The starting design was an antibody Fv that sat against a largely helical face of a bacteriocin immunity protein. All structures and binding effects described here were computed, and none should be taken as an experimental result.

Target sequence: MSKTINEQVFEIIDEMYNDLAHKEIDQHIKDILLIAAKHLSTEDMPAQVVAAKTVNGITIWTMNGKNLLGNENAERIRKLMRIARSEGYKWNATGLGSLGVQF

Starting design: VH: QVQLQESGPGLVKPSQTLSLTCSFSGFSLSTSNVSLGWIRQPSGKGLEWLAHIFYLDLTFYNPSLKSRLTISKDTSKNQVSLKITSVTAADTAVYFCAHDAQSRLYFDYWGQGTLVTVSS VL: DIQMTQSTSSLSASVGDRVTITCRASQSGRKIVNWYQQKPGKAVKLLIYYTSNLESGVPSRFSGSGSGTDYTLTISSLQQEDFATYFCQQASILRFTFGQGTKLEIK

Binder residues are marked HC (heavy chain) or LC (light chain), and unmarked residues belong to the target. Numbering is sequential along each chain and follows no antibody scheme.

CDR-H2 covered Leu34, Ile35, Ala37 and Lys38, with HC Tyr55 hydrogen bonding to Gln27 and Asp31. CDR-H3 met Tyr17, CDR-L3 reached Phe10, Asp14 and Ser41, and the other light-chain loops touched Asn18 and His22.

The binder with HC L58M, HC F60Y and LC Y50T was a weaker predicted hit than the start. HC Met58 lost Lys38, while HC Tyr60 traded packing on Ala37 for a hydrogen bond to the Leu34 backbone. LC Thr50 likewise exchanged packing for a hydrogen bond at His22. The polar contacts may not have repaid the lost packing.

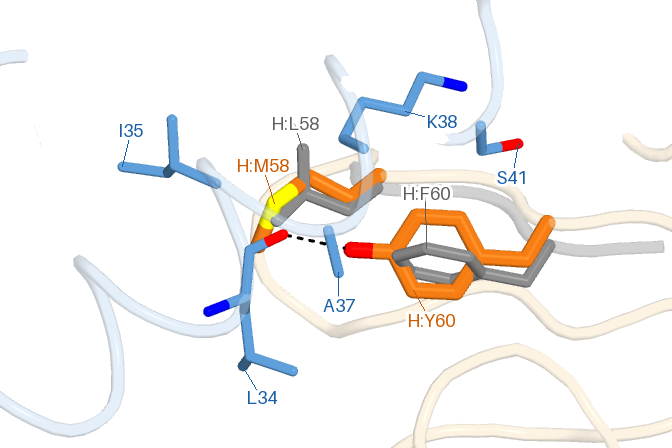
HC F60Y and HC L58M beside target Leu34, Ile35, Ala37 and Lys38, with old side chains gray, new ones orange and target residues blue. These views use one predicted model apiece and draw its polar contacts as dashes; a bond that most other predictions lack is treated as absent in the text.

The LC Y50Q and LC S92R mutant looked like a wash in the predictions. LC Gln50 added a hydrogen bond to His22, and LC Arg92 gained packing on Phe10 and a salt bridge to Asp14, but HC Tyr55 lost Leu34. The starting design stayed.

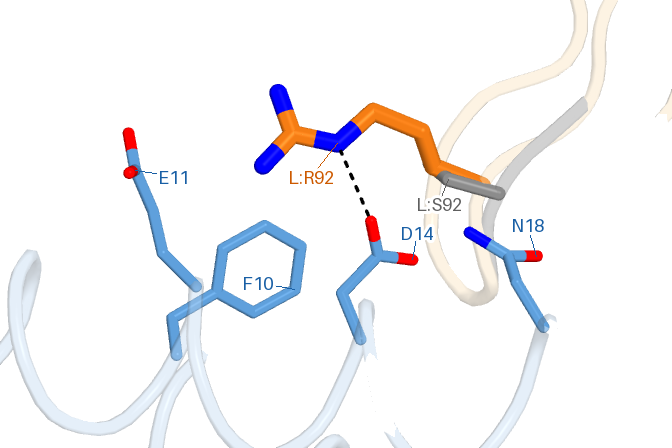
LC S92R beside target Phe10, Glu11, Asp14 and Asn18.

Consider HC L58I. It helped predicted binding and was carried forward. Isoleucine touched Leu34, Ile35 and Lys38 as leucine had, while HC Thr59 lost its hydrogen bonds to Lys38, so the contacts did not explain the gain.

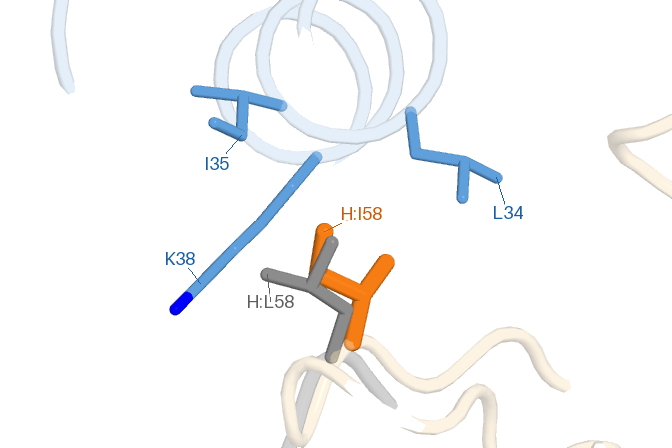
HC L58I beside target Leu34, Ile35 and Lys38.

Taken as a set, HC F54Y, LC K31R and LC S92T appeared neutral for modelled binding and were not kept. HC Tyr54 still lay against Leu34, and LC position 31 still had no lasting contact. LC Thr92 gained packing on Phe10 and Asp14 without a net benefit.

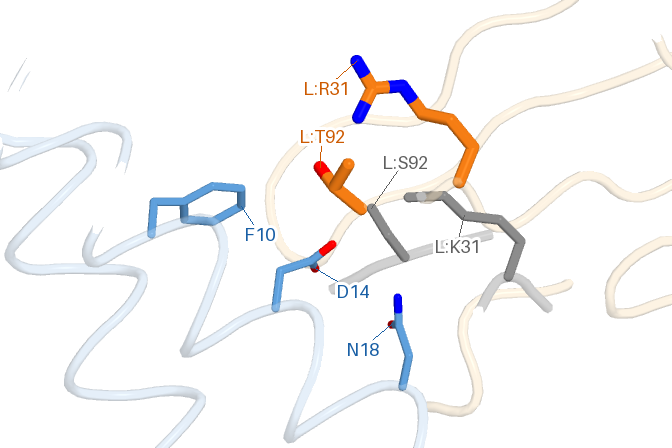
LC S92T and LC K31R with target Phe10, Asp14 and Asn18.

With HC Y55R, HC R104S and LC S92T in place, the variant was predicted to outperform the best design so far, and it took over. HC Arg55 replaced tyrosine's hydrogen bonds and Leu34 contact with packing on Gln27 and a salt bridge to Asp31. HC Ser104 only grazed the target, and LC Thr92 again met Phe10 and Asp14. The new charge pair was a plausible cause, though no variant isolated it.

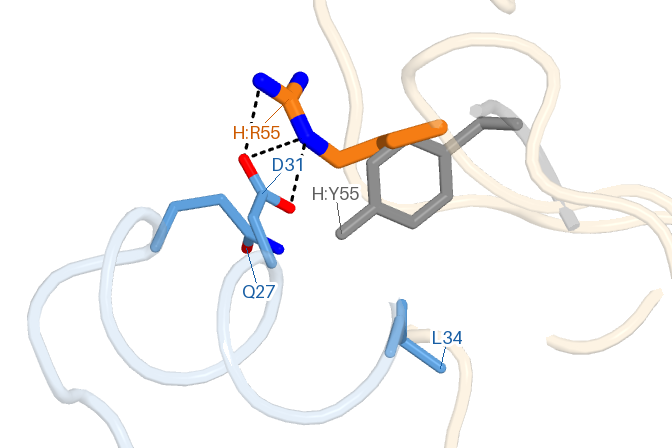
HC Y55R beside target Gln27, Asp31 and Leu34.

The binder with HC I58N was a weaker predicted hit than the best design so far. Isoleucine had rested on Leu34 and Ile35, which asparagine hardly reached. A small polar amide probably suited this greasy patch poorly.

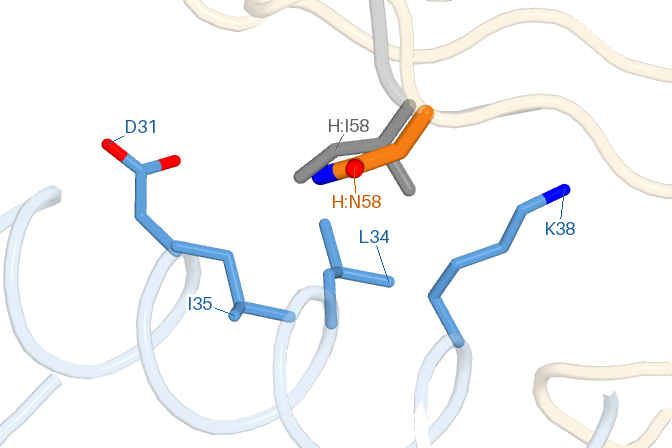
HC I58N beside target Asp31, Leu34, Ile35 and Lys38.

Honestly, the HC I58L mutant looked like a computed tie, and isoleucine stayed. Leucine kept Leu34 and Ile35 and added Lys38. Since this reversed an earlier gain at no clear cost, isoleucine's advantage may have depended on its surroundings.

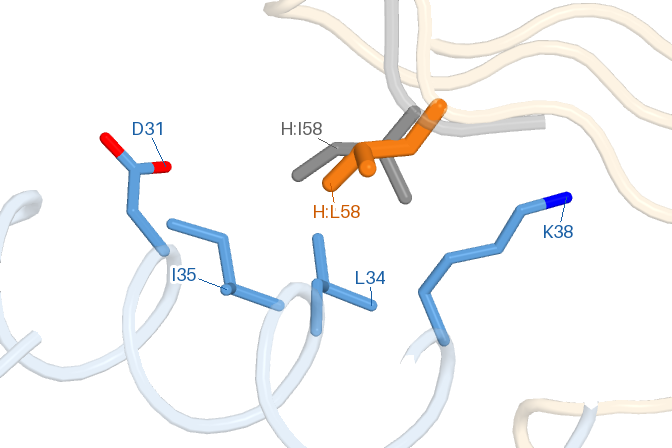
HC I58L beside target Asp31, Leu34, Ile35 and Lys38.

Next came HC R55S, HC L56W and LC I93L. They hurt predicted binding badly and were dropped. HC Ser55 lost the Asp31 salt bridge, and LC Leu93 lost packing on Ile13 and Asp14. HC Trp56 reached Ile35, but HC Ile58 came off Leu34. The missing charge pair may have mattered, although the blame could not be divided.

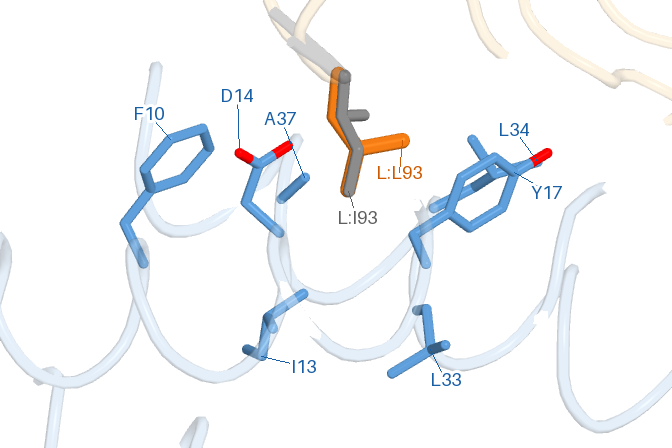
LC I93L among target Ile13, Asp14, Tyr17 and Ala37.

Taken on its own, HC F60W appeared to strongly disfavor modelled binding. Phenylalanine had lain against Ala37 and Lys38, whereas tryptophan touched Leu34 instead. The larger ring probably did not fit the same spot, and new hydrogen bonds elsewhere did not rescue it.

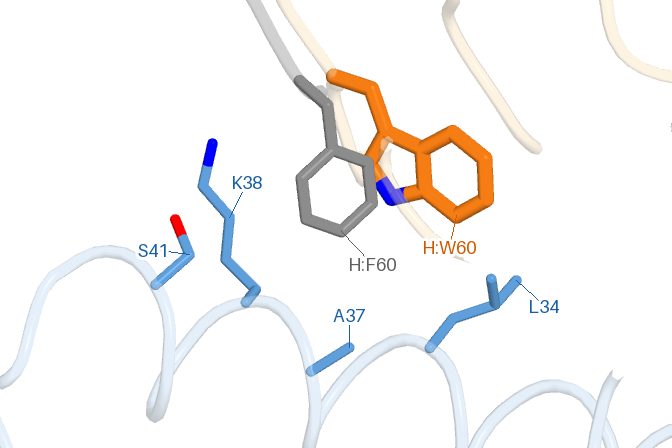
HC F60W beside target Leu34, Ala37, Lys38 and Ser41.

With HC N33R, HC L36M and LC R30K, the variant was expected to match the best design so far, which stayed. LC Lys30 gained a salt bridge to Asp14, while HC Arg33 lost a hydrogen bond to Gln27 and brought its positive charge near target Lys30. These effects may have cancelled. HC position 36 remained out of contact.

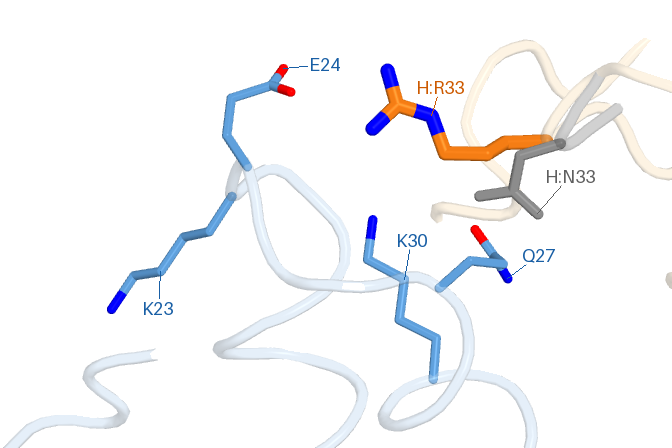
HC N33R beside target Lys23, Glu24, Gln27 and Lys30.

The binder with HC T59G, HC S104I and HC L105I was a far weaker predicted hit. HC Gly59 kept only the backbone hydrogen bond to Lys38, HC Ile104 found no stable partner, and HC Ile105 lost leucine's packing on Tyr17. Uncovering that ring or loosening CDR-H2 with glycine could have contributed.

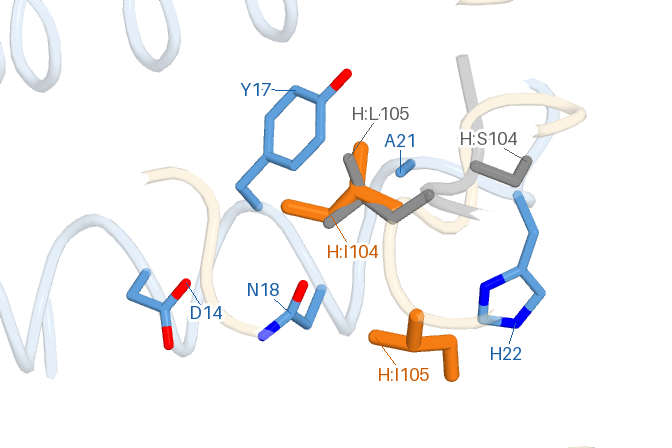
HC S104I and HC L105I with target Tyr17, Asn18, Ala21 and His22.

The HC I58R mutant looked like a large step backward in predicted binding. Arginine kept Ile35 but lost Leu34. As with asparagine, a polar group seemed ill suited to this patch, and a positive charge near Lys38 may have added to the cost.

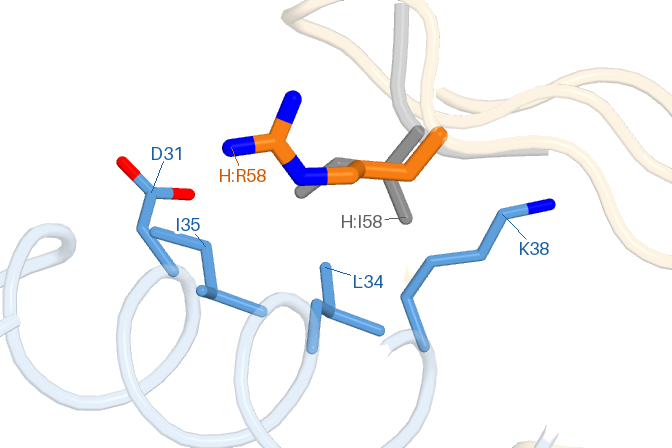
HC I58R beside target Asp31, Leu34, Ile35 and Lys38.

Consider HC T59Q, HC S103V and LC L94V. They left predicted binding about the same and were not adopted. HC Gln59 let go of Lys38, and the shorter LC Val94 lost Ser41. HC Val103 kept the backbone hydrogen bond to Tyr17 and added packing on Leu34, perhaps compensating.

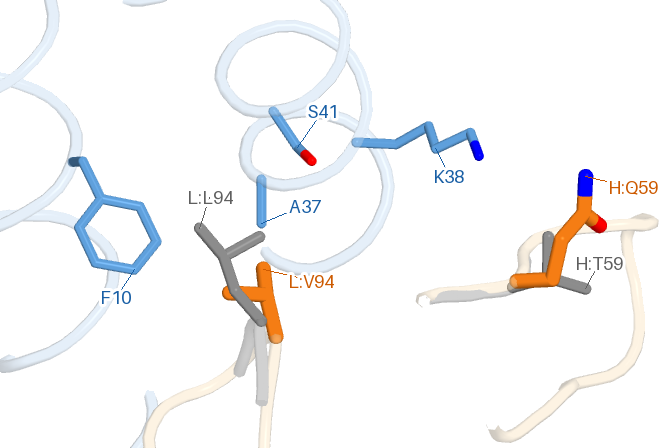
LC L94V and HC T59Q with target Phe10, Ala37, Lys38 and Ser41.

Taken as a pair, LC V33P and LC L94I appeared to favor modelled binding, and both were carried forward. LC Ile94 kept Phe10 and Ser41 but lost Ala37, while LC Pro33, like valine, made no lasting contact. Elsewhere, HC Leu56 reached Ile35, HC Tyr106 hydrogen bonded to His22, and LC Lys31 replaced LC Ile32 against Asn18. Proline may have reshaped CDR-L1, but neither change was tested alone.

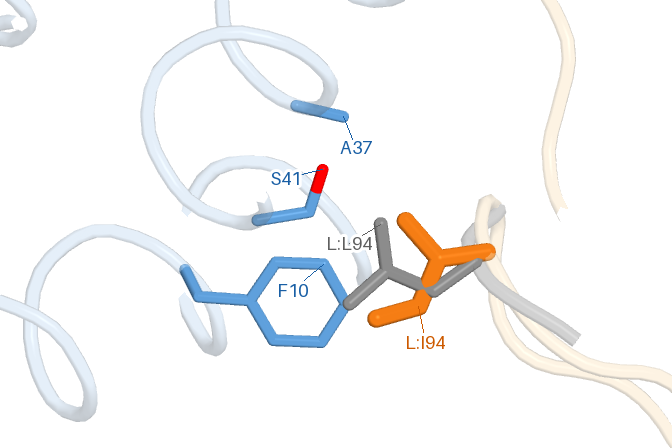
LC L94I beside target Phe10, Ala37 and Ser41.

With HC F60I, LC K31N and LC Y49N, the variant was predicted to fall far behind the best design so far. All three positions lost their partners: Ala37 and Lys38 for HC Phe60, Asn18 for LC Lys31, and His22 for the framework residue LC Tyr49. The shorter side chains probably could not span those gaps.

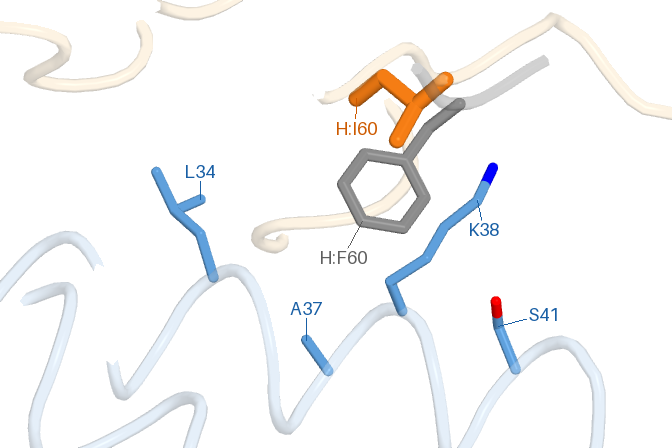
HC F60I beside target Leu34, Ala37, Lys38 and Ser41.

The binder with HC S103G and LC K31R was a weaker predicted hit. HC Gly103 preserved the backbone hydrogen bond to Tyr17, but LC Arg31 only brushed Asn18. LC Arg30 lost its salt bridge to Asp14 and sat near target Arg76, so less favorable electrostatics may have played a part.

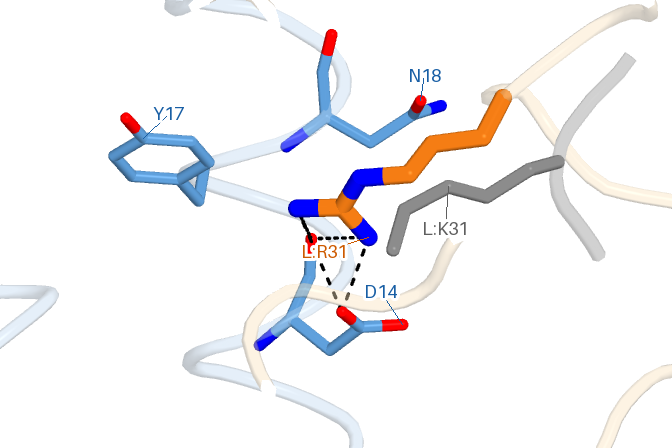
LC K31R beside target Asp14, Tyr17 and Asn18.

The HC F54Y mutant looked like a wash for predicted binding and was not kept. Either ring lay against Leu34, suggesting that the hydroxyl added little. Contacts with His22 and Asn18 fell away elsewhere without a clear penalty.

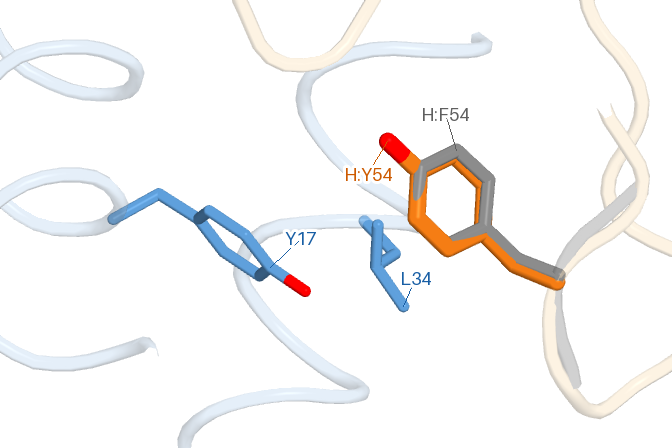
HC F54Y beside target Tyr17 and Leu34.

The best design overall carried HC Y55R, L58I and R104S with LC V33P, S92T and L94I. It was predicted to bind far better than the start, and its interface was modelled with confidence.

Final design: VH: QVQLQESGPGLVKPSQTLSLTCSFSGFSLSTSNVSLGWIRQPSGKGLEWLAHIFRLDITFYNPSLKSRLTISKDTSKNQVSLKITSVTAADTAVYFCAHDAQSSLYFDYWGQGTLVTVSS VL: DIQMTQSTSSLSASVGDRVTITCRASQSGRKIPNWYQQKPGKAVKLLIYYTSNLESGVPSRFSGSGSGTDYTLTISSLQQEDFATYFCQQATIIRFTFGQGTKLEIK

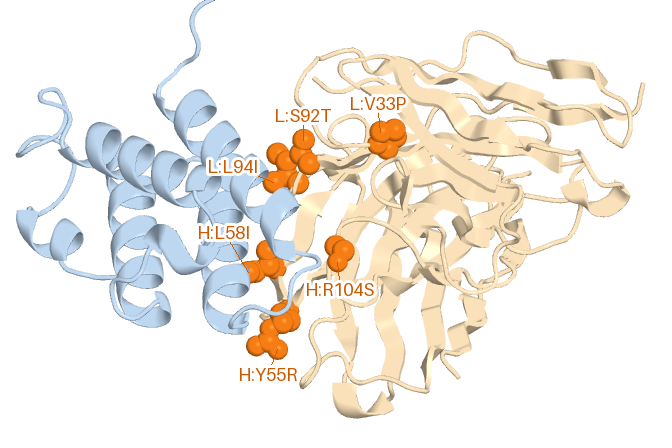
The whole final complex, with the target pale blue, the binder pale orange and side chains that differ from the start as orange spheres.

The predictions favored a closely fitted hydrophobic surface over Leu34, Ile35, Ala37 and Lys38. That meant isoleucine or leucine at HC 58, phenylalanine at HC 60, and phenylalanine or tyrosine at HC 54. Around this core, with less certainty because the changes came in groups, they favored HC Arg55 opposite Asp31, HC Leu105 and LC Ile93 against Tyr17, LC Thr92 and LC Ile94 against Phe10, and LC Lys31 by Asn18 with LC Pro33 nearby. They disfavored polar or charged residues at HC 58, tryptophan at HC 60, and combinations that removed established packing. An added hydrogen bond or salt bridge was no guarantee of better predicted binding.